# Antibody variants against a TfoX C-terminal domain-containing protein

The target, a TfoX C-terminal domain-containing protein from Alphaproteobacteria, presents a largely helical surface that mixes acidic, basic and nonpolar side chains. A binder has to cover the nonpolar parts without burying the neighbouring charges unpaired. The binder here is an antibody Fv.

Target sequence: MSDLETLPNIGKVLARRLQTAGIGSSAELRRLGDAAAFRRLRAVLPDDACVSTRLALAGAVRGVRWHDLDPALRQKLAAEAKAPS

Starting design: VH: QVQLQQSGPRLVRPSQTLSLTCAISGDSISSSTASWSWIRQSPSRGLEWLGRTWRKLSWYNDYAVSVKSRITVNPDTSRNQFTLQLNSVTPEDTALYYCARTGGGGPYGRNVLFDYWGQGTLVTVSS VL: QSALTQPASVSGSPGQSITISCTGTSSDVGGEWGVNWYQQHPDKAPKVLLYEDSQRPSGVSSRFSGSKSGNTASLTISGLQAEDQADYHCSSLTIDAGFVFGGGTKLTVL

Modelled complex:
């Protein structure tokens, strides 16, 4: 069991998805950053949770729950996540 | 028109493996805009999503936590079908099993709506 | 286990309106993907009724409408007809648990 689940917004499913994309620890996720982690996940994930995933990663790296992210930032990241990959 | 046709045995003994097949017509199992799910329905738990497979860089799976240790969903591209294997079944696994495509949906994604369903297979787990 | 809460049953008379609730959390019903609704007649597979809280696919009557307030989604059926007697299921996607369904609501038309 990785320490990824100790981060906000990251439960068992997202932790498993991060590991599948080669991101196996909270330290690696923080080092890589949420934008780069999201790009790696998009190469493997279905297009079913792109906005939720993008916000979860942004919150996790910043140490906050995703609904506590700055509203302007949430809006920007949601728009980026909706763009086709 | 997309159609999903299920097959497999209706009676399985406790501790055995439940195996079902879902054949797809009108779409490709390798479609990058769809995923392929198994869902079951029982009076005590209602509808319960079990897992899915999809194709991106390779074949990937998601499984429900409740069955994760016992489930496998496999694609068969040559026959355009996918299978459910559920190991170590108990009478609690008695249910009506459906396969379904996850496709369609709104601007946030294409894999959120179970838009086509198989006909259903009632599987009884009993001695 | 049902992650989303629906009433077990609802009833109404022909011509009336009824509402079926689906309560979850900000991680599912309150999330960006919204709630999908499925109608299931006896011995039939579920079929899509609404998606993204309120969007109707082609061929679904405008008598079916949806709304959401906070973490509760609602399906409203106006002008009840005998053929509306069915089970109704809500569903949502959550990144942490995959797809989740409500326990289902049996609608009886009296």
């Amino acid at each position: 069991m990785s320490d990824l689940e100790t981060l906000p917004n990251i439960g068992k499913v997202l932790a498993r998805r991060l590991q599948t994309a080669g991101i196996g620890s909270s330290a690696e996720l923080r080092r890589l950053g949420d934008a780069a982690a999201f790009r790696r996940l998009r190469a493997v994930l279905p297009d079913d949770a792109c906005v939720s995933t993008r916000l979860a990663l942004a919150g996790a790296v910043r140490g906050v729950r995703w609904h506590d992210l700055d509203p302007a930032l949430r809006q920007k990241l949601a728009a980026e996540a909706k763009a086709p990959s | 028109q997309v159609q999903l046709q299920q097959s497999g045995p209706r009676l399985v003994r406790p501790s055995q493996t439940l195996s079902l097949t879902c054949a797809i017509s009108g779409d490709s199992i390798s479609s990058s805009t769809a995923s392929w799910s198994w869902i079951r329905q029982s009076p005590s738990r209602g509808l319960e999503w079990l897992g899915r497979t999809w194709r991106k860089l390779s074949w990937y799976n998601d499984y429900a936590v409740s069955v994760k240790s016992r489930i496998t969903v496999n694609p068969d591209t040559s026959r355009n079908q996918f299978t459910l294997q559920l190991n170590s079944v108990t009478p609690e696994d008695t249910a009506l099993y459906y396969c379904a495509r996850t496709g369609g949906g709104g601007p946030y994604g294409r894999n959120v709506l179970f838009d086509y369903w198989g006909q259903g297979t009632l599987v009884t787990v009993s001695s | 286990q049902s992650a989303l809460t629906q009433p077990a049953s609802v009833s109404g008379s022909p011509g009336q309106s009824i509402t079926i609730s689906c309560t979850g959390t900000s991680s599912d019903v309150g999330g960006e993907w919204g709630v999908n609704w499925y109608q299931q007649h006896p011995d039939k597979a579920p079929k899509v009724l609404l998606y993204e809280d309120s969007q109707r696919p082609s061929g679904v009557s405008s008598r079916f409408s949806g709304s959401k307030s906070g973490n509760t989604a609602s399906l409203t059926i106006s002008g009840l007809q005998a053929e509306d007697q069915a089970d109704y299921h809500c569903s949502s996607l959550t990144i942490d648990a995959g797809f989740v369904f409500g326990g289902g609501t049996k609608l009886t038309v009296l």

Structures and outcomes alike are computed rather than measured, with each mutation's effect judged from how favorably a model rates the predicted interface. Numbering is sequential along each chain and follows no antibody scheme. Antibody residues are labelled heavy or light. Each candidate is built on and compared with the baseline, the best design so far, and its mutations carry forward only if it becomes the new baseline.

## 1. Light W33S

Light W33, in CDR-L1, rests against target A49 and hydrogen-bonds to target S52. Replacing it with serine is expected to leave affinity about the same, so the baseline stands.

The serine makes no lasting contact, while heavy L57 now meets target V44 and light I95 meets target S52. These gains may offset the missing ring, or the tryptophan may contribute little in this pose.

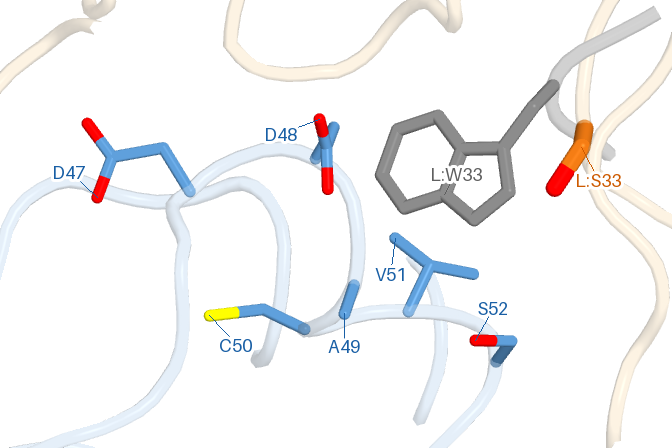
Light W33S beside target A49 and S52, with the old side chain in gray, the new one in orange and target residues in blue. Here and below, any dashes link polar atoms that lie close in one sampled model; some don't hold up in repeat predictions, and the text doesn't count them.

## 2. Heavy W54Q

In CDR-H2, heavy W54 lies against the target loop residues L45 and P46 and hydrogen-bonds to the backbone of target V44. Glutamine here is expected to reduce affinity sharply.

The complex has no reliable predicted structure. Glutamine can still donate a hydrogen bond, so the likely loss is the broad, rigid ring that covers the loop while holding a donor in place.

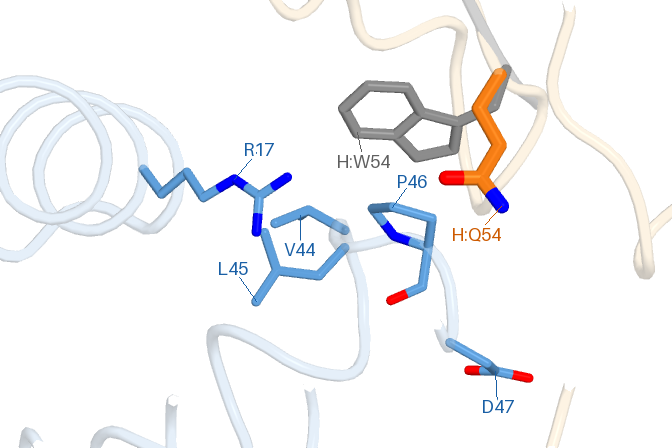
Heavy W54Q, superposed on the baseline pose, with target V44, L45 and P46.

## 3. Heavy N111S, light E32D and light I95R

Heavy N111 in CDR-H3 grazes target D47 and D48, light E32 in CDR-L1 hydrogen-bonds to target S52, and light I95 in CDR-L3 sits against target L14. Together, the mutations are expected to hurt.

The binding geometry is uncertain. Aspartate shortens the reach of light position 32, and arginine brings charge to a nonpolar contact, but neither effect is isolated.

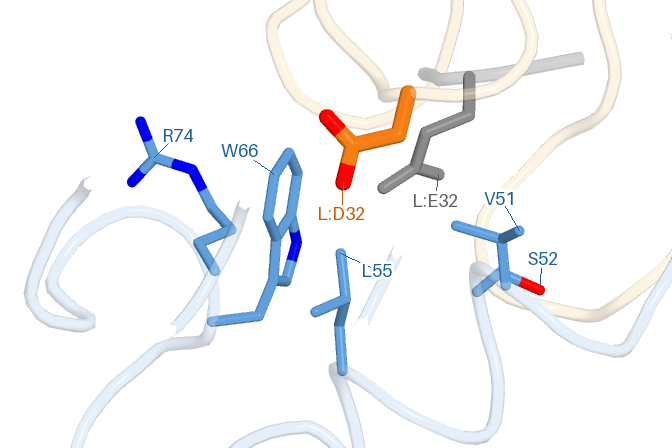
Light E32D with target S52, W66 and R74.

## 4. Heavy Y60R, heavy N111E and light W33F

Heavy Y60 in CDR-H2 contacts target T20 and V44, heavy N111 borders target D47 and D48, and light W33 touches target A49 and S52. This combination is expected to reduce affinity.

New contacts cannot be assigned with confidence. Since light position 33 tolerates serine on this baseline, suspicion falls on the heavy chain, which loses an aromatic contact and gains a glutamate near the target's aspartates.

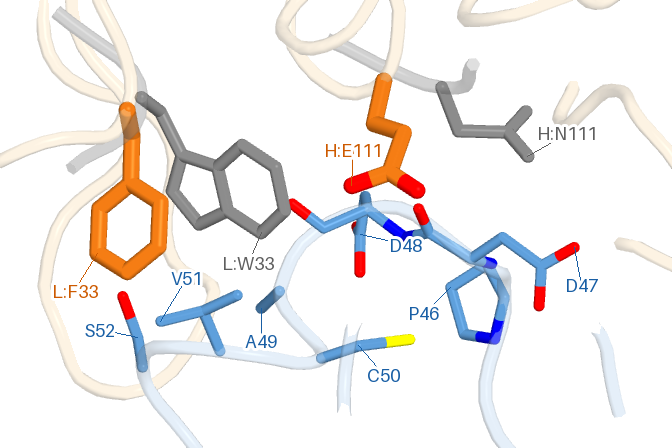
Light W33F and heavy N111E, overlaid on the baseline pose, with target P46 through S52.

## 5. Heavy R52Y, light W33N and light I95V

Heavy R52 in CDR-H2 forms a salt bridge with target D48, despite lying near the positive target R17. Light W33 contacts target A49 and S52, and light I95 contacts target L14. A large reduction in affinity is expected.

No dependable pose emerges. Tyrosine cannot supply the charge that pairs with target D48, a plausible cause, although the smaller light-chain side chains may contribute.

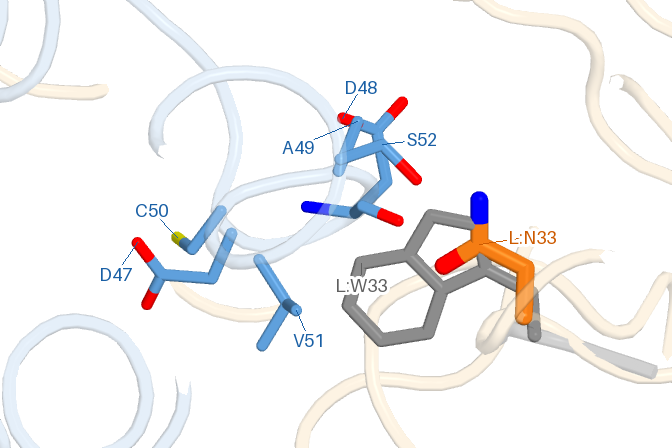
Light W33N, placed on the baseline pose, near target A49 and S52.

## 6. Heavy L57F, heavy G109A and light E32R

Heavy L57 in CDR-H2 leans on target A43, heavy G109 in CDR-H3 has no persistent partner, and light E32 hydrogen-bonds to target S52. The set is expected to hurt considerably.

The antibody's placement is unresolved. Charge reversal at light position 32, extra bulk at heavy position 57 or a less flexible CDR-H3 could each be responsible.

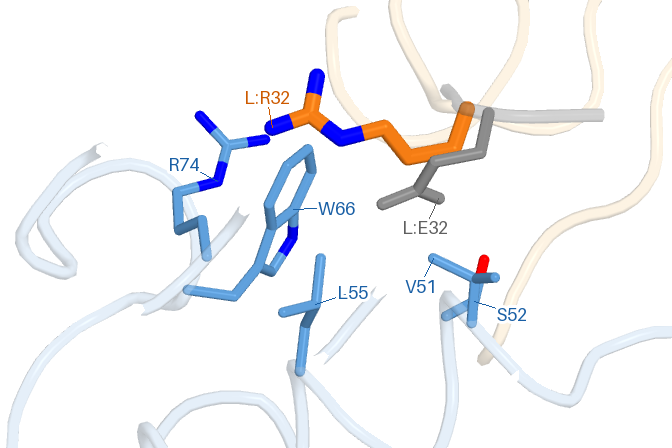
Light E32R, superposed on the baseline pose, with target S52, W66 and R74.

## 7. Heavy R110K

Heavy R110 in CDR-H3 only brushes target D47. With lysine in its place, predicted affinity is essentially unchanged, and the baseline keeps arginine.

Lysine retains both the charge and the marginal contact, which probably explains the tolerance. Elsewhere, light E32 gains a hydrogen bond to the backbone of target V51, light I95 reaches target T53, and light W33 loses its hydrogen bond to target S52.

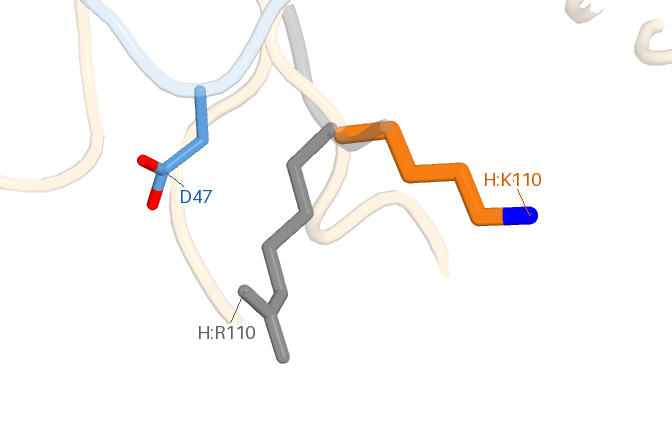
Heavy R110K beside target D47.

## 8. Heavy V112T, light S26D and light V29I

Heavy V112 in CDR-H3 sits against target D48, while light S26 and V29 in CDR-L1 have no stable contact with the target. These mutations are expected to enhance affinity greatly, and all three enter the baseline.

Light D26 forms a salt bridge with target R65, rests against target H67 and hydrogen-bonds to it through its own backbone. Light I29 grazes target W66. Heavy T112 stays against target D48, which gains a hydrogen bond from heavy S35 and a contact with heavy T102 but loses light L93. Heavy L57 picks up target V44, and light W33 gives up target A49 and its hydrogen bond to target S52.

The new charge pair and a more polar setting for target D48 may both help, though no single mutation can be credited.

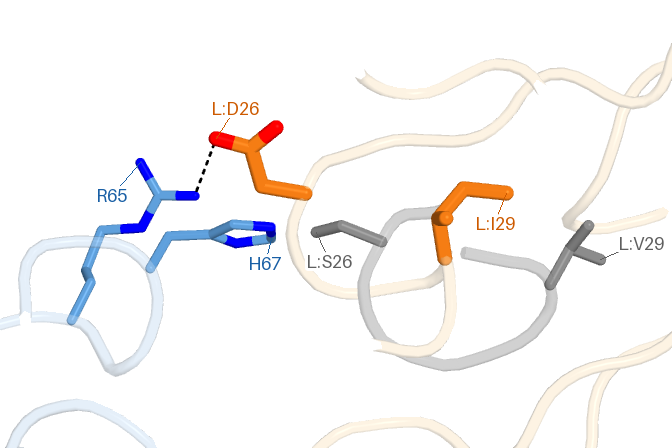
Light S26D and V29I with target R65 and H67.

## 9. Heavy W54M, heavy L57D and light W33M

Heavy W54 engages target V44 through P46, heavy L57 touches target V44, and light W33 now lies among target V51, S52, L55 and W66. Changing all three is expected to reduce affinity steeply.

The pose is too uncertain to interpret. Losing heavy W54 may be enough, as in candidate 2, but the other lost ring and a charge beside target V44 could add to the cost.

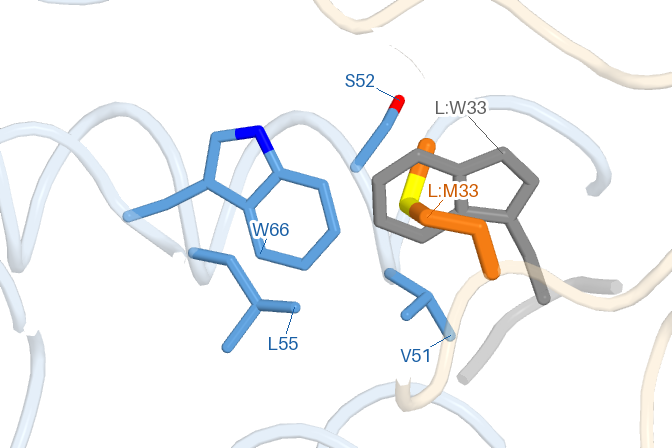
Light W33M with target V51, S52, L55 and W66.

## 10. Light A97S

Light A97 in CDR-L3 makes glancing contact with target V13 and R17. Serine is expected to help, and it joins the baseline.

Light S97 hydrogen-bonds to target R17, suggesting that a small hydroxyl suits this spot by offering the arginine a partner with little added bulk. The gain comes even though light D26 loses its salt bridge with target R65 and heavy T102 leaves target D48.

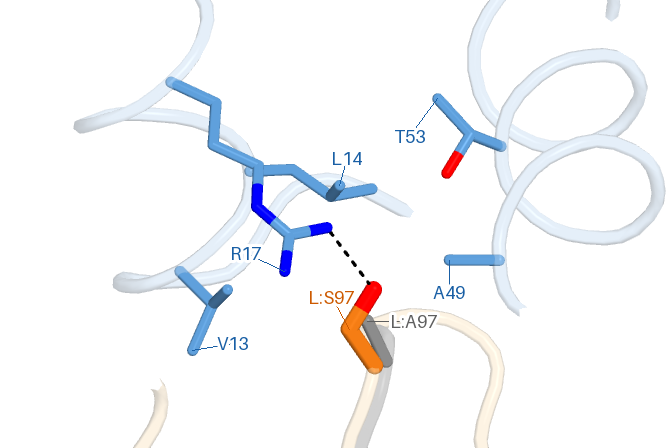
Light A97S near target V13, L14 and R17.

## 11. Heavy S32H, heavy R52Y and light L93F

Heavy S32 in CDR-H1 skims target D47. Heavy R52 pairs with target D48 and touches target P46, while light L93 in CDR-L3 contacts target A49. The three aromatic replacements are expected to hurt badly.

No trustworthy arrangement is predicted. Heavy R52Y also appears in candidate 5, which again points to the lost salt bridge, although crowding by the other rings remains possible.

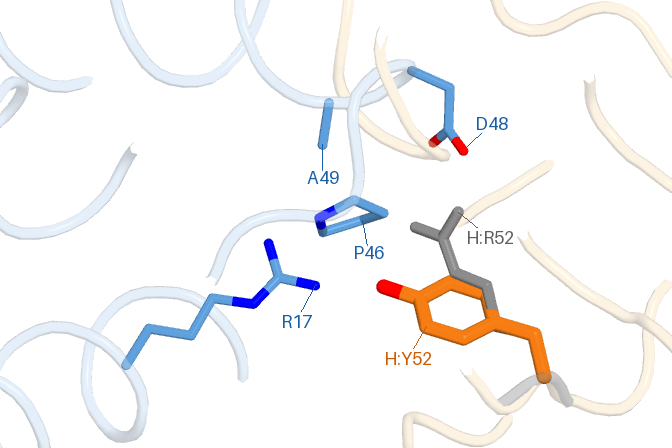
Heavy R52Y, overlaid on the baseline pose, with target R17, P46 and D48.

## 12. Light G31S, E32R and D96Y

Light G31 in CDR-L1 lightly touches target W66 and R74, and light E32 now forms a salt bridge with target R74 and contacts target A78. Light D96 in CDR-L3 hydrogen-bonds to the target backbone from G11 through L14. Affinity is expected to fall sharply.

Without a reliable pose, two explanations stay open. Light R32 would face a like charge, and tyrosine is poorly suited to replace a carboxylate that appears to cap the start of a target helix.

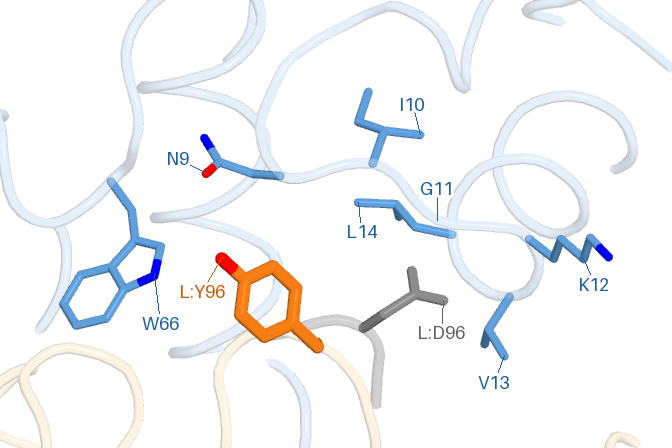
Light D96Y with target N9 through L14 and W66.

## 13. Light G98L

Light G98 in CDR-L3 has no consistent contact with the target. Introducing leucine is expected to enhance affinity, and the mutation is carried forward.

Light L98 settles against target V13, probably shielding nonpolar surface that glycine cannot reach. The salt bridge between light D26 and target R65 also returns, while light I95 loses contact with target S52.

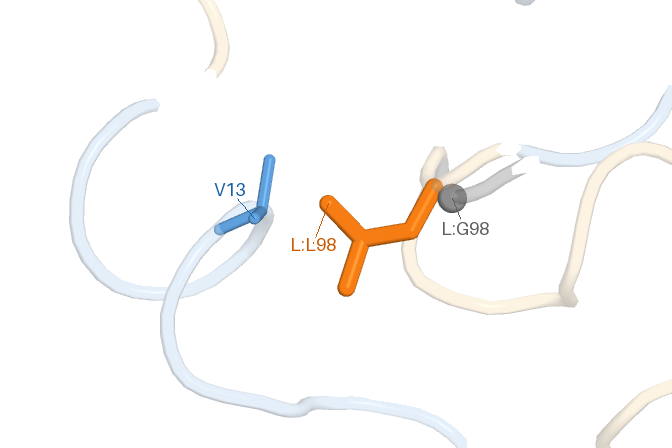
Light G98L beside target V13.

## 14. Heavy K56F

Heavy K56 in CDR-H2 lies along target V44, hydrogen-bonds to the backbone of target L45 and forms a salt bridge with target D47. Phenylalanine is expected to reduce affinity severely.

Its contacts cannot be modelled reliably. The ring might preserve nonpolar packing, but it offers neither charge nor a donor, so the lysine's amino group is probably what matters.

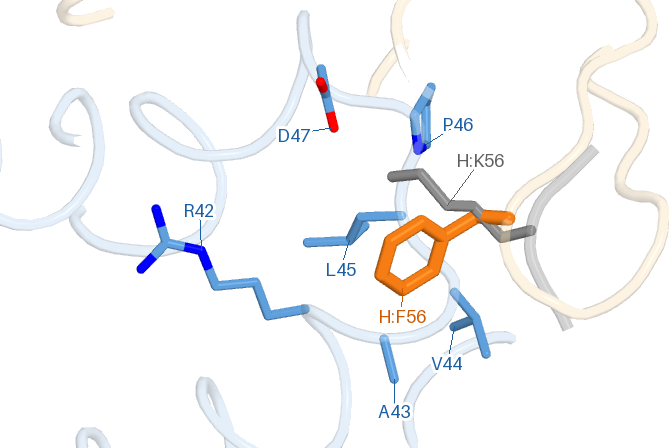
Heavy K56F, placed on the baseline pose, with target V44, L45 and D47.

## 15. Heavy S32T, light D26S and light E32G

Heavy S32 borders target D47. Light D26 pairs with target R65 and contacts target W66 and H67, while light E32 pairs with target R74 and lies against target L55 and A78. The combination is expected to hurt greatly.

Heavy T32 keeps the faint contact, but light S26 only brushes target R65, and light G32 merely grazes target V51, L55 and W66. Light W33 loses target L55, and heavy K56 gains target A43. Removal of the CDR-L1 salt bridges is the likeliest cause, though their shares cannot be separated.

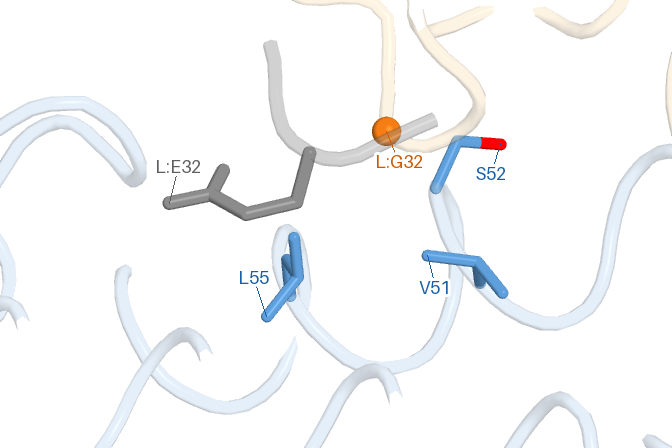
Light E32G, with the baseline antibody superposed on the new pose, near target V51, S52 and L55.

## 16. Light I95Y

Light I95 now fits among target N9, A56 and W66. Tyrosine is expected to reduce affinity, so isoleucine stays.

Light Y95 keeps target N9 and W66 but loses target A56. A flat ring may fill this space less well than a compact, branched side chain.

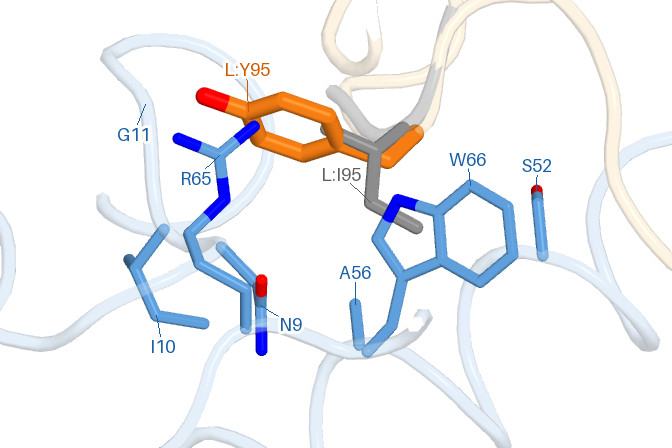
Light I95Y with target N9, A56 and W66.

## The best design and what the target favors

Candidate 13 is the best overall. It carries heavy V112T and light S26D, V29I, A97S and G98L, which together are expected to enhance affinity greatly over the start, and its interface is predicted with confidence.

Final design: VH: QVQLQQSGPRLVRPSQTLSLTCAISGDSISSSTASWSWIRQSPSRGLEWLGRTWRKLSWYNDYAVSVKSRITVNPDTSRNQFTLQLNSVTPEDTALYYCARTGGGGPYGRNTLFDYWGQGTLVTVSS VL: QSALTQPASVSGSPGQSITISCTGTDSDIGGEWGVNWYQQHPDKAPKVLLYEDSQRPSGVSSRFSGSKSGNTASLTISGLQAEDQADYHCSSLTIDSLFVFGGGTKLTVL

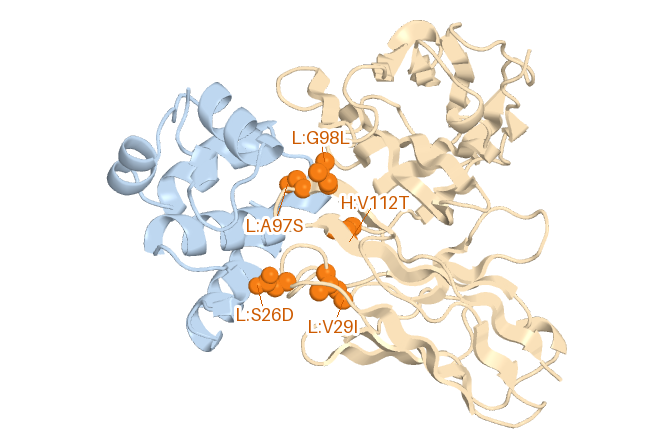
The whole final complex, with the target in pale blue, the antibody in pale orange and side chains that differ from the start as orange spheres.

On the heavy chain, the predictions favor a broad aromatic ring and positive charge facing target V44 through D48. Single mutations support heavy W54 over the loop and heavy K56 beside target D47. Heavy R52 and the small, polar heavy T112, both at target D48, have support only from combined changes.

On the light chain, they favor aliphatic side chains at I95 and L98 and a small hydroxyl at S97, each tested alone. Combined changes also point to acids at light D26, E32 and D96, facing target R65, target R74 and the target backbone from G11 through L14, respectively. Light W33 tolerates serine and heavy R110 tolerates lysine in the starting design, but both are more engaged in the final interface, so that freedom may not persist.

The predictions argue against giving up the heavy W54 ring, replacing paired charges with aromatics, removing or reversing the CDR-L1 acids, and putting tyrosine where light I95 fits.